Client: Which surface of the target does the binder cover?

Consultant: The target is a virulence factor domain-containing protein from Chloroflexota. The binder, a helical miniprotein, covers strands bearing tryptophan and glutamine, along with neighbouring helices that mix acidic and hydrophobic side chains. All structures and binding outcomes here are computed, not measured.

Client: The target sequence is: MATIRIMYWKEIPVQIQILDGPNSKSIQLDSRFQEGVDAIAMFDGSAGTDAYIDSWHWGKEQNITTNAETESKNLADQYNKNFPNDFVKRIRDLHRSGTRKPSPGAVDHWLN

The starting binder, our first template, is: FSKYGKTPGMAIGFYAMLFFSGDITAKQASDLIDEVKNSDEFKNLDEEDRNRVLRLAAALERKQ

Here is the predicted structure of the unmutated complex.
Amino acid sequence: MATIRIMYWKEIPVQIQILDGPNSKSIQLDSRFQEGVDAIAMFDGSAGTDAYIDSWHWGKEQNITTNAETESKNLADQYNKNFPNDFVKRIRDLHRSGTRKPSPGAVDHWLN
Amino acid sequence: FSKYGKTPGMAIGFYAMLFFSGDITAKQASDLIDEVKNSDEFKNLDEEDRNRVLRLAAALERKQ
Repeated sequence: MATIRIMYWKEIPVQIQILDGPNSKSIQLDSRFQEGVDAIAMFDGSAGTDAYIDSWHWGKEQNITTNAETESKNLADQYNKNFPNDFVKRIRDLHRSGTRKPSPGAVDHWLN
Repeated sequence: FSKYGKTPGMAIGFYAMLFFSGDITAKQASDLIDEVKNSDEFKNLDEEDRNRVLRLAAALERKQ
């Protein structure tokens, strides 16, 4: 049985991983996501501190219901295409307003 | 790392992600950290920034 999980830096998704028994396959999301991690790390003071290392976390694993390659590609396409282009600005705004939740999946509702 | 536009510290952070994902081994992460420490980019940092990068490297090693 295969599962999918997302690697986040705090709330920012960066990589999708498919787990199928002893095998794993990683799909990096578009470069804008890692660039966003770097920008937010500079903004919130994580850059150059242990928090930069300590903030990588897996999100919730999801069971594959159909084809692993198809489901993983569709998920990656969804993030690459539909995750807001201004997500760095949105996170900065949430941080300044004190409503930021810097944890895996906290902003995935932005895909809707 | 410098060809990807990353500073020494950001490179360590990226290697941490690759290690936590299982895409590289502890040995591979150690070798990549050593490459950062031997780079001109690292050597050209002031003492404070070099110490920050070393602290990040140590933080990643503690996770291994």

Binder L60, in helix 4, only grazes target I53. What is the predicted consequence of L60->D?

Consultant: Probably much weaker engagement. Aspartate also just grazes I53, so the contacts explain little. A charge may be costly where leucine supported the binder's own packing.

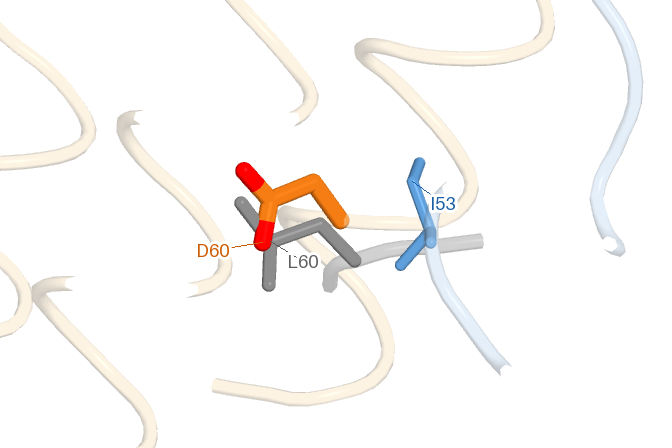
L60->D near target I53, with the old side chain gray, the new one orange and target residues blue. Each close-up shows one of several predicted models, with close polar atoms joined by dashes; the description keeps to bonds found in a majority of the models.

Client: Binder R62 and K63 form salt bridges with target D50 and D54. Does R62->Q/K63->Y retain, exceed or fall short of the template's binding?

Consultant: It is predicted to fall short. Glutamine finds no lasting partner, while tyrosine hydrogen-bonds to D54. Neutral side chains probably suit this acidic patch less well, though neither change is isolated.

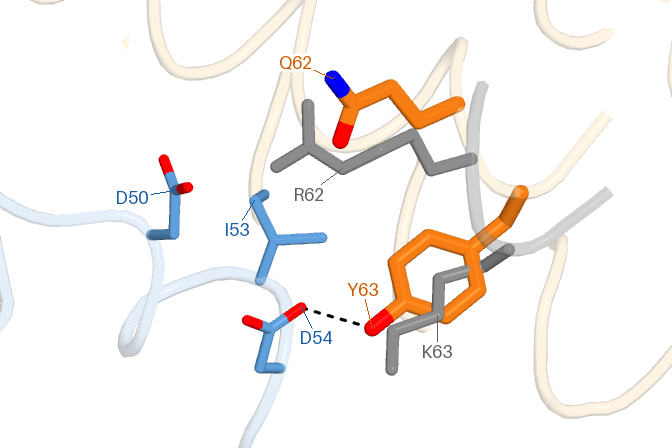
R62->Q/K63->Y beside target D50, I53 and D54.

Client: In helix 1, binder M10 rests against target D38, M42 and Y52, while binder loop residue D23 hydrogen-bonds to target Q15 and S26. Might M10->F/D23->G bind more poorly?

Consultant: No, modelled binding is similar, and the template stays. Phenylalanine keeps methionine's partners. Glycine loses the loop's bonds, but binder S21 gains one to Q15, perhaps compensating.

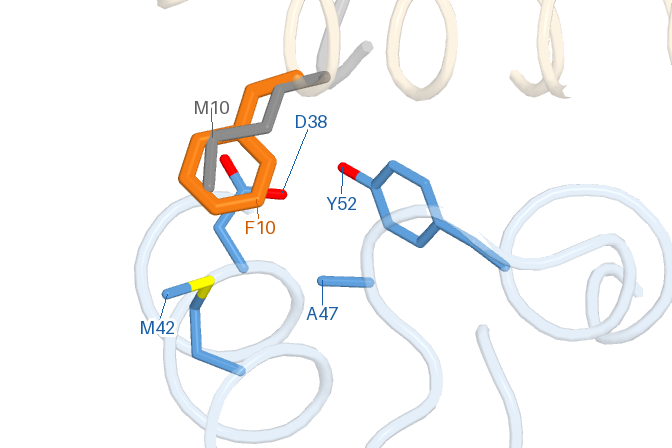
M10->F among target D38, M42, A47 and Y52.

Client: Binder K6, in a loop, makes a salt bridge with target D38. Will the target be bound less tightly after K6->L?

Consultant: Yes, far less tightly, by prediction. Leucine makes no stable target contact. This lone change suggests that the charge pair helps anchor the starting binder.

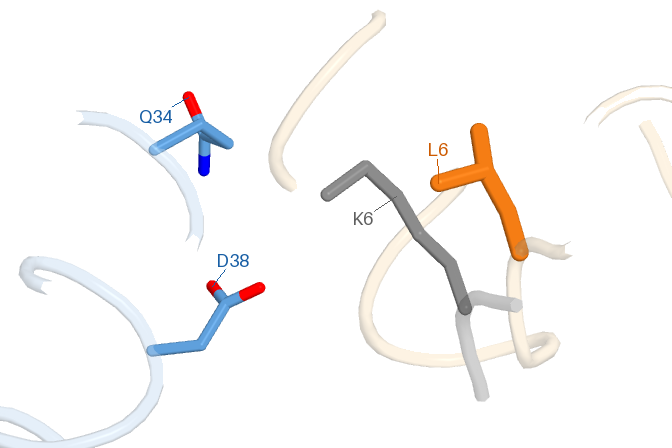
K6->L near target Q34 and D38.

Client: Binder G13, in helix 1, has a backbone hydrogen bond with target W56. Does the G13->S variant hold on more tightly?

Consultant: Seemingly yes, with a large predicted gain, so it becomes the template. Serine keeps that bond, adds another to W56, and nestles against target Y52 while hydrogen-bonding to its backbone. A small hydroxyl side chain apparently fills the space and satisfies polar groups that glycine cannot reach.

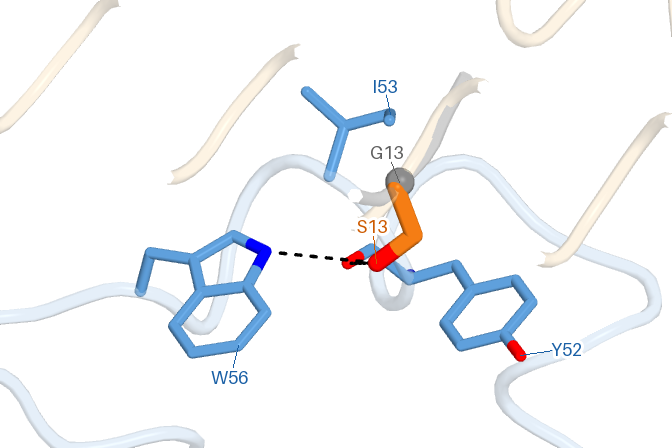
G13->S beside target Y52, I53 and W56.

Client: Binder M17, in helix 1, lies against target M7, Q15 and W56, and binder L60 skims target I53. Would M17->E/L60->W bind any differently from the template?

Consultant: Yes, more weakly in the model, and the binder shifts. Glutamate now hydrogen-bonds to target Q34 and touches target Y52, but sits near the like charge of target D38. Tryptophan still only skims I53, and binder S13 loses its backbone-mediated bonds. Putting a charge on a hydrophobic contact plausibly contributes.

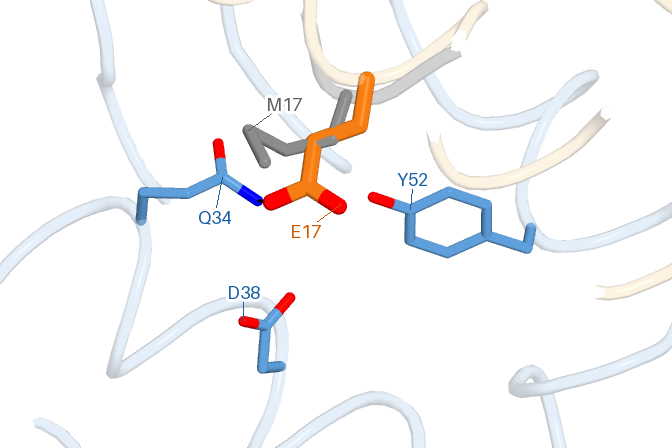
M17->E near target Q34, D38 and Y52, with the old binder laid onto the new pose.

Client: From those same template contacts, what do you predict for M17->I/L60->E?

Consultant: Probably far weaker engagement. No reliable placement emerges, so new contacts cannot be read. The result echoes the earlier acid at binder position 60, but isoleucine could share the blame.

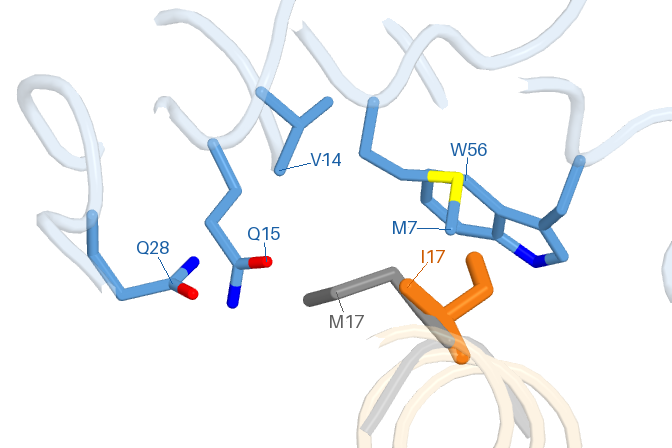
M17->I near target M7, Q15 and W56, with the variant laid onto the earlier design's pose.

Client: M17->I/R52->Y replaces that methionine along with binder R52, which brushes target G48 from helix 4. Does it match, beat or trail the template?

Consultant: It trails far behind in predicted binding. Isoleucine touches target V14, Q15 and W56, and the tyrosine reaches target M42, A47 and G48. Yet binder S13 again loses its backbone-mediated bonds. Either branching or added bulk may unseat helix 1.

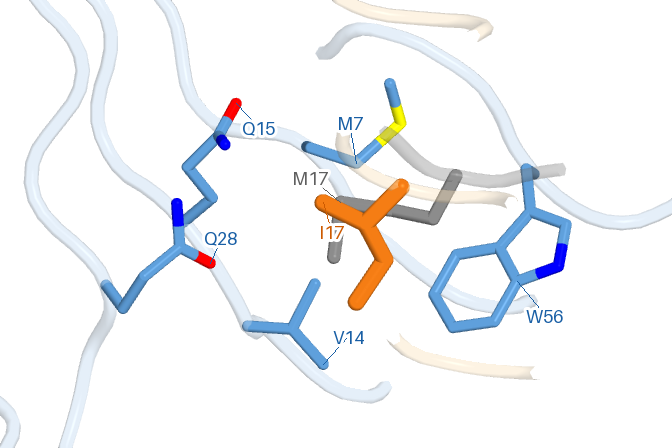
M17->I among target M7, V14, Q15 and W56.

Client: Binder A16, in helix 1, touches target I53, and binder L56, in helix 4, touches target Y52 and I53. Might A16->I/L56->I be expected to bind more poorly?

Consultant: Yes, much poorer binding is expected. Binder I16 meets Y52 and I53, while binder I56 meets Y52 and target G48. Binder S13 exchanges its earlier hydrogen bonds for ones to target D38 and the Y52 side chain. The branched residues may crowd this snug region.

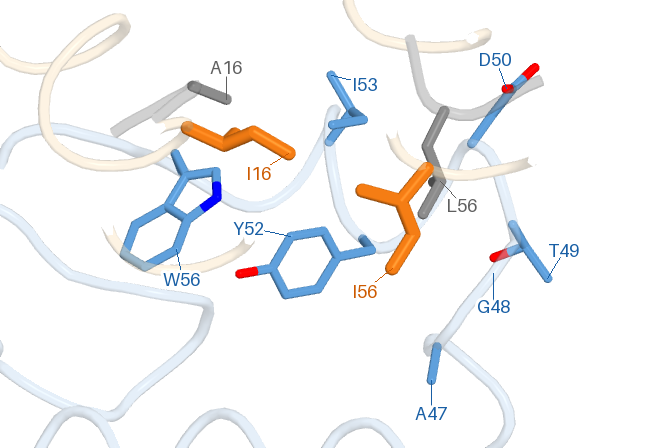
A16->I/L56->I around target G48, Y52, I53 and W56.

Client: Binder M10 now touches target D38, and binder F20, also in helix 1, leans on target I53 and W56. Will M10->Q/F20->L bind less tightly?

Consultant: No, more tightly by prediction, and both changes enter the template. Glutamine stays against D38, leucine keeps only W56, and binder K63 settles against target I53 and D54. A polar neighbour may suit D38, or the smaller leucine may let helix 4 approach; this trial cannot separate them.

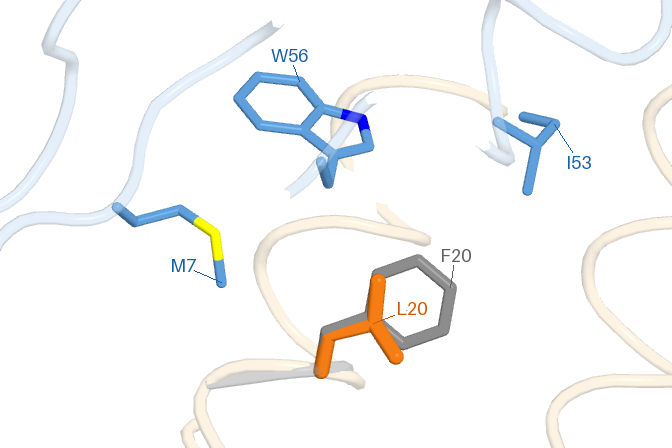
F20->L near target M7, I53 and W56.

Client: Binder F14, in helix 1, sits against target Q34. Does F14->R tighten the hold?

Consultant: Seemingly not; the modelled grip loosens. Arginine touches Q34 too, so the contacts offer no explanation. A flat ring may simply fit better than a flexible, charged chain.

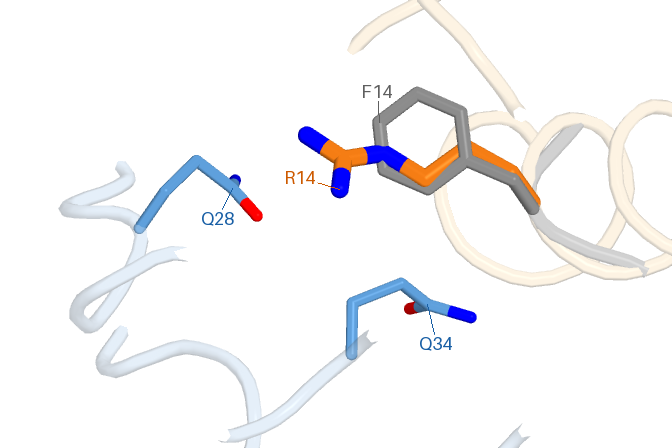
F14->R near target Q28 and Q34.

Client: Binder R52 just brushes target G48, and the binder's terminal Q64 has no regular partner. Would R52->I/Q64->L alter binding?

Consultant: Yes, it is predicted to be stronger, and this pair joins the template. Isoleucine sits properly against G48, while leucine remains unengaged. A compact hydrophobic group plausibly suits that exposed stretch of backbone, though the terminal change could help indirectly.

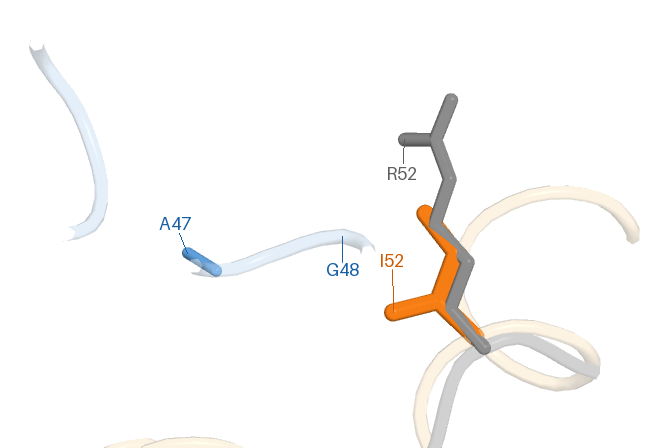
R52->I beside target A47 and G48.

Client: Binder Q10 touches target D38. Binder S21, in helix 1, contacts target W58 and has a backbone hydrogen bond with target Q17. What should Q10->W/S21->N do?

Consultant: Probably weaken engagement greatly. Tryptophan adds target Q34, and asparagine adds a hydrogen bond to target Q15, with the old partners retained. The contacts leave the loss unexplained, although the extra bulk might strain the fit.

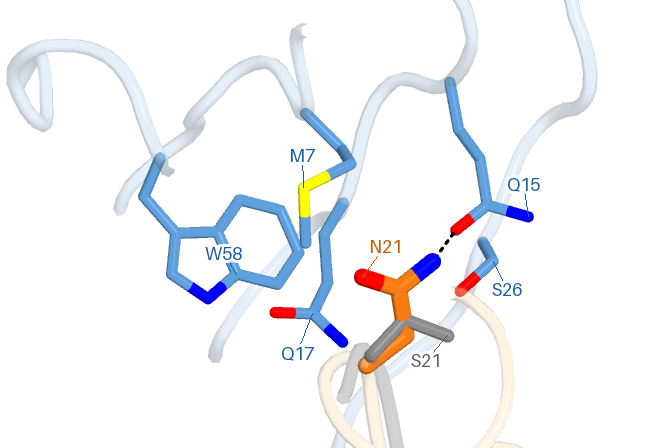
S21->N near target Q15, Q17 and W58.

Client: Binder A59, in helix 4, lies against target D50 and I53. Does A59->Y keep, surpass or fall below the template's binding?

Consultant: It roughly keeps it in the model, so alanine stays. Tyrosine retains those partners and hydrogen-bonds to target D54, but binder R62 loses its salt bridge with D50. Gain and loss may cancel.

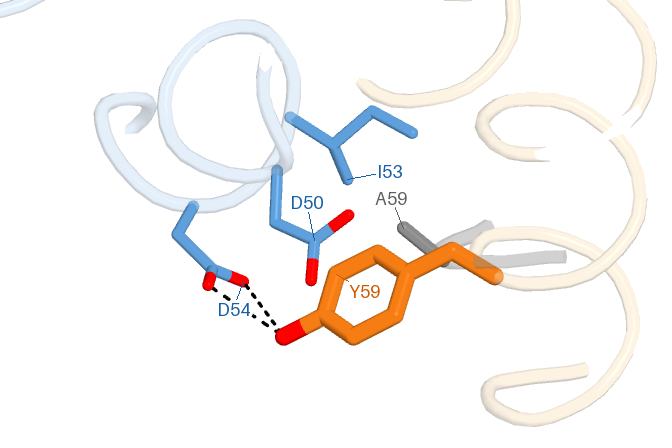
A59->Y beside target D50, I53 and D54.

Client: Binder P8, in helix 1, and D31, in helix 2, have no consistent target contact. Might P8->I/D31->R bind more poorly?

Consultant: Yes, poorer binding is expected. Neither replacement engages the target. The binder's N-terminal region gains contacts with target M42 and A47, but binder R55 loses its salt bridge with target D50, suggesting an indirect effect on shape or placement.

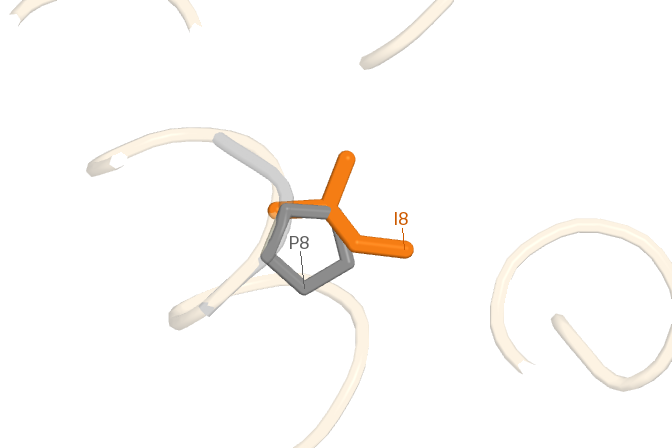
P8->I, with no target residue close enough to be drawn.

Client: Binder L20 rests on target W56, and binder D23 bonds to target Q15 and S26. Will L20->M/D23->P leave the target less tightly bound?

Consultant: Yes, less tightly, according to the prediction. Methionine keeps W56, while proline hardly reaches Q15. The glycine variant also lost these loop bonds without a net penalty, so proline's rigidity or methionine's fit may matter more.

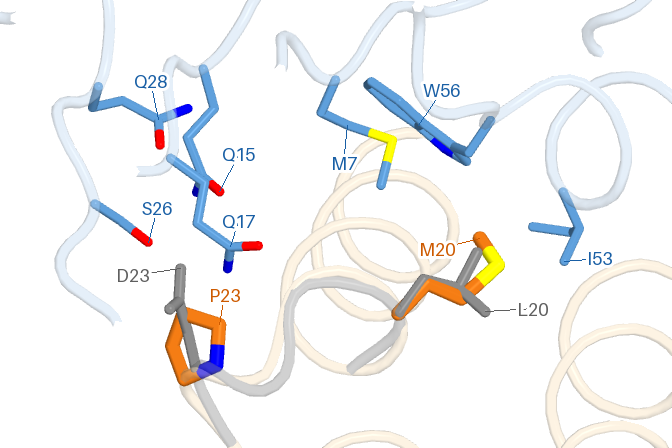
L20->M/D23->P near target Q15, S26 and W56.

Client: Which design comes out best overall?

Consultant: The one carrying M10->Q/G13->S/F20->L/R52->I/Q64->L. Its predicted binding is far better than the starting binder's, and its interface is modelled with confidence.

Its sequence is: FSKYGKTPGQAISFYAMLFLSGDITAKQASDLIDEVKNSDEFKNLDEEDRNIVLRLAAALERKL

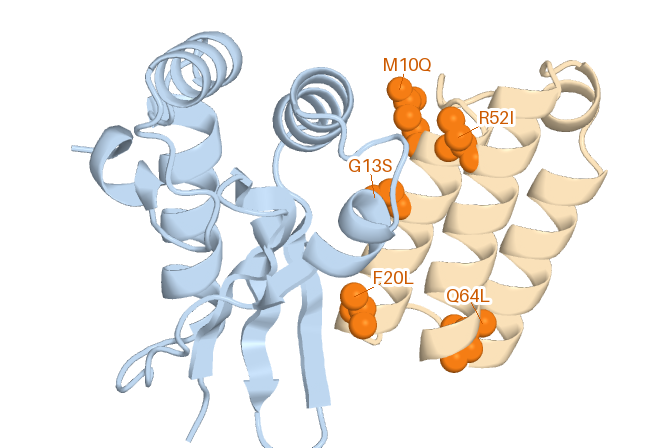
The final complex, with the target pale blue, the binder pale orange and the changed side chains as orange spheres.

Client: What does this target want from a binder?

Consultant: The predictions most clearly favor a small hydrogen-bonding side chain, serine, at binder position 13, against target Y52 and W56. Around it they favor a close, largely hydrophobic fit: binder A16 and L56 on target I53, binder M17 and L20 on target W56, and binder F14 on target Q34.

At the edges, the best design places binder Q10 by target D38, S21 by target Q17 and W58, and I52 by target G48. Positive charges suit the acidic patch, with binder R55 and R62 facing target D50 and K63 facing target D54. Binder K6 also seems worth keeping, although its early salt bridge is absent from the final interface.

The predictions disfavor acids at binder position 60, arginine at 14 and leucine at 6. From paired changes, they more tentatively disfavor replacing binder M17, putting isoleucines at 16 and 56, or stiffening the loop at 23. Extra contacts alone are a poor guide, especially when binder S13 loses its hydrogen bonds in exchange.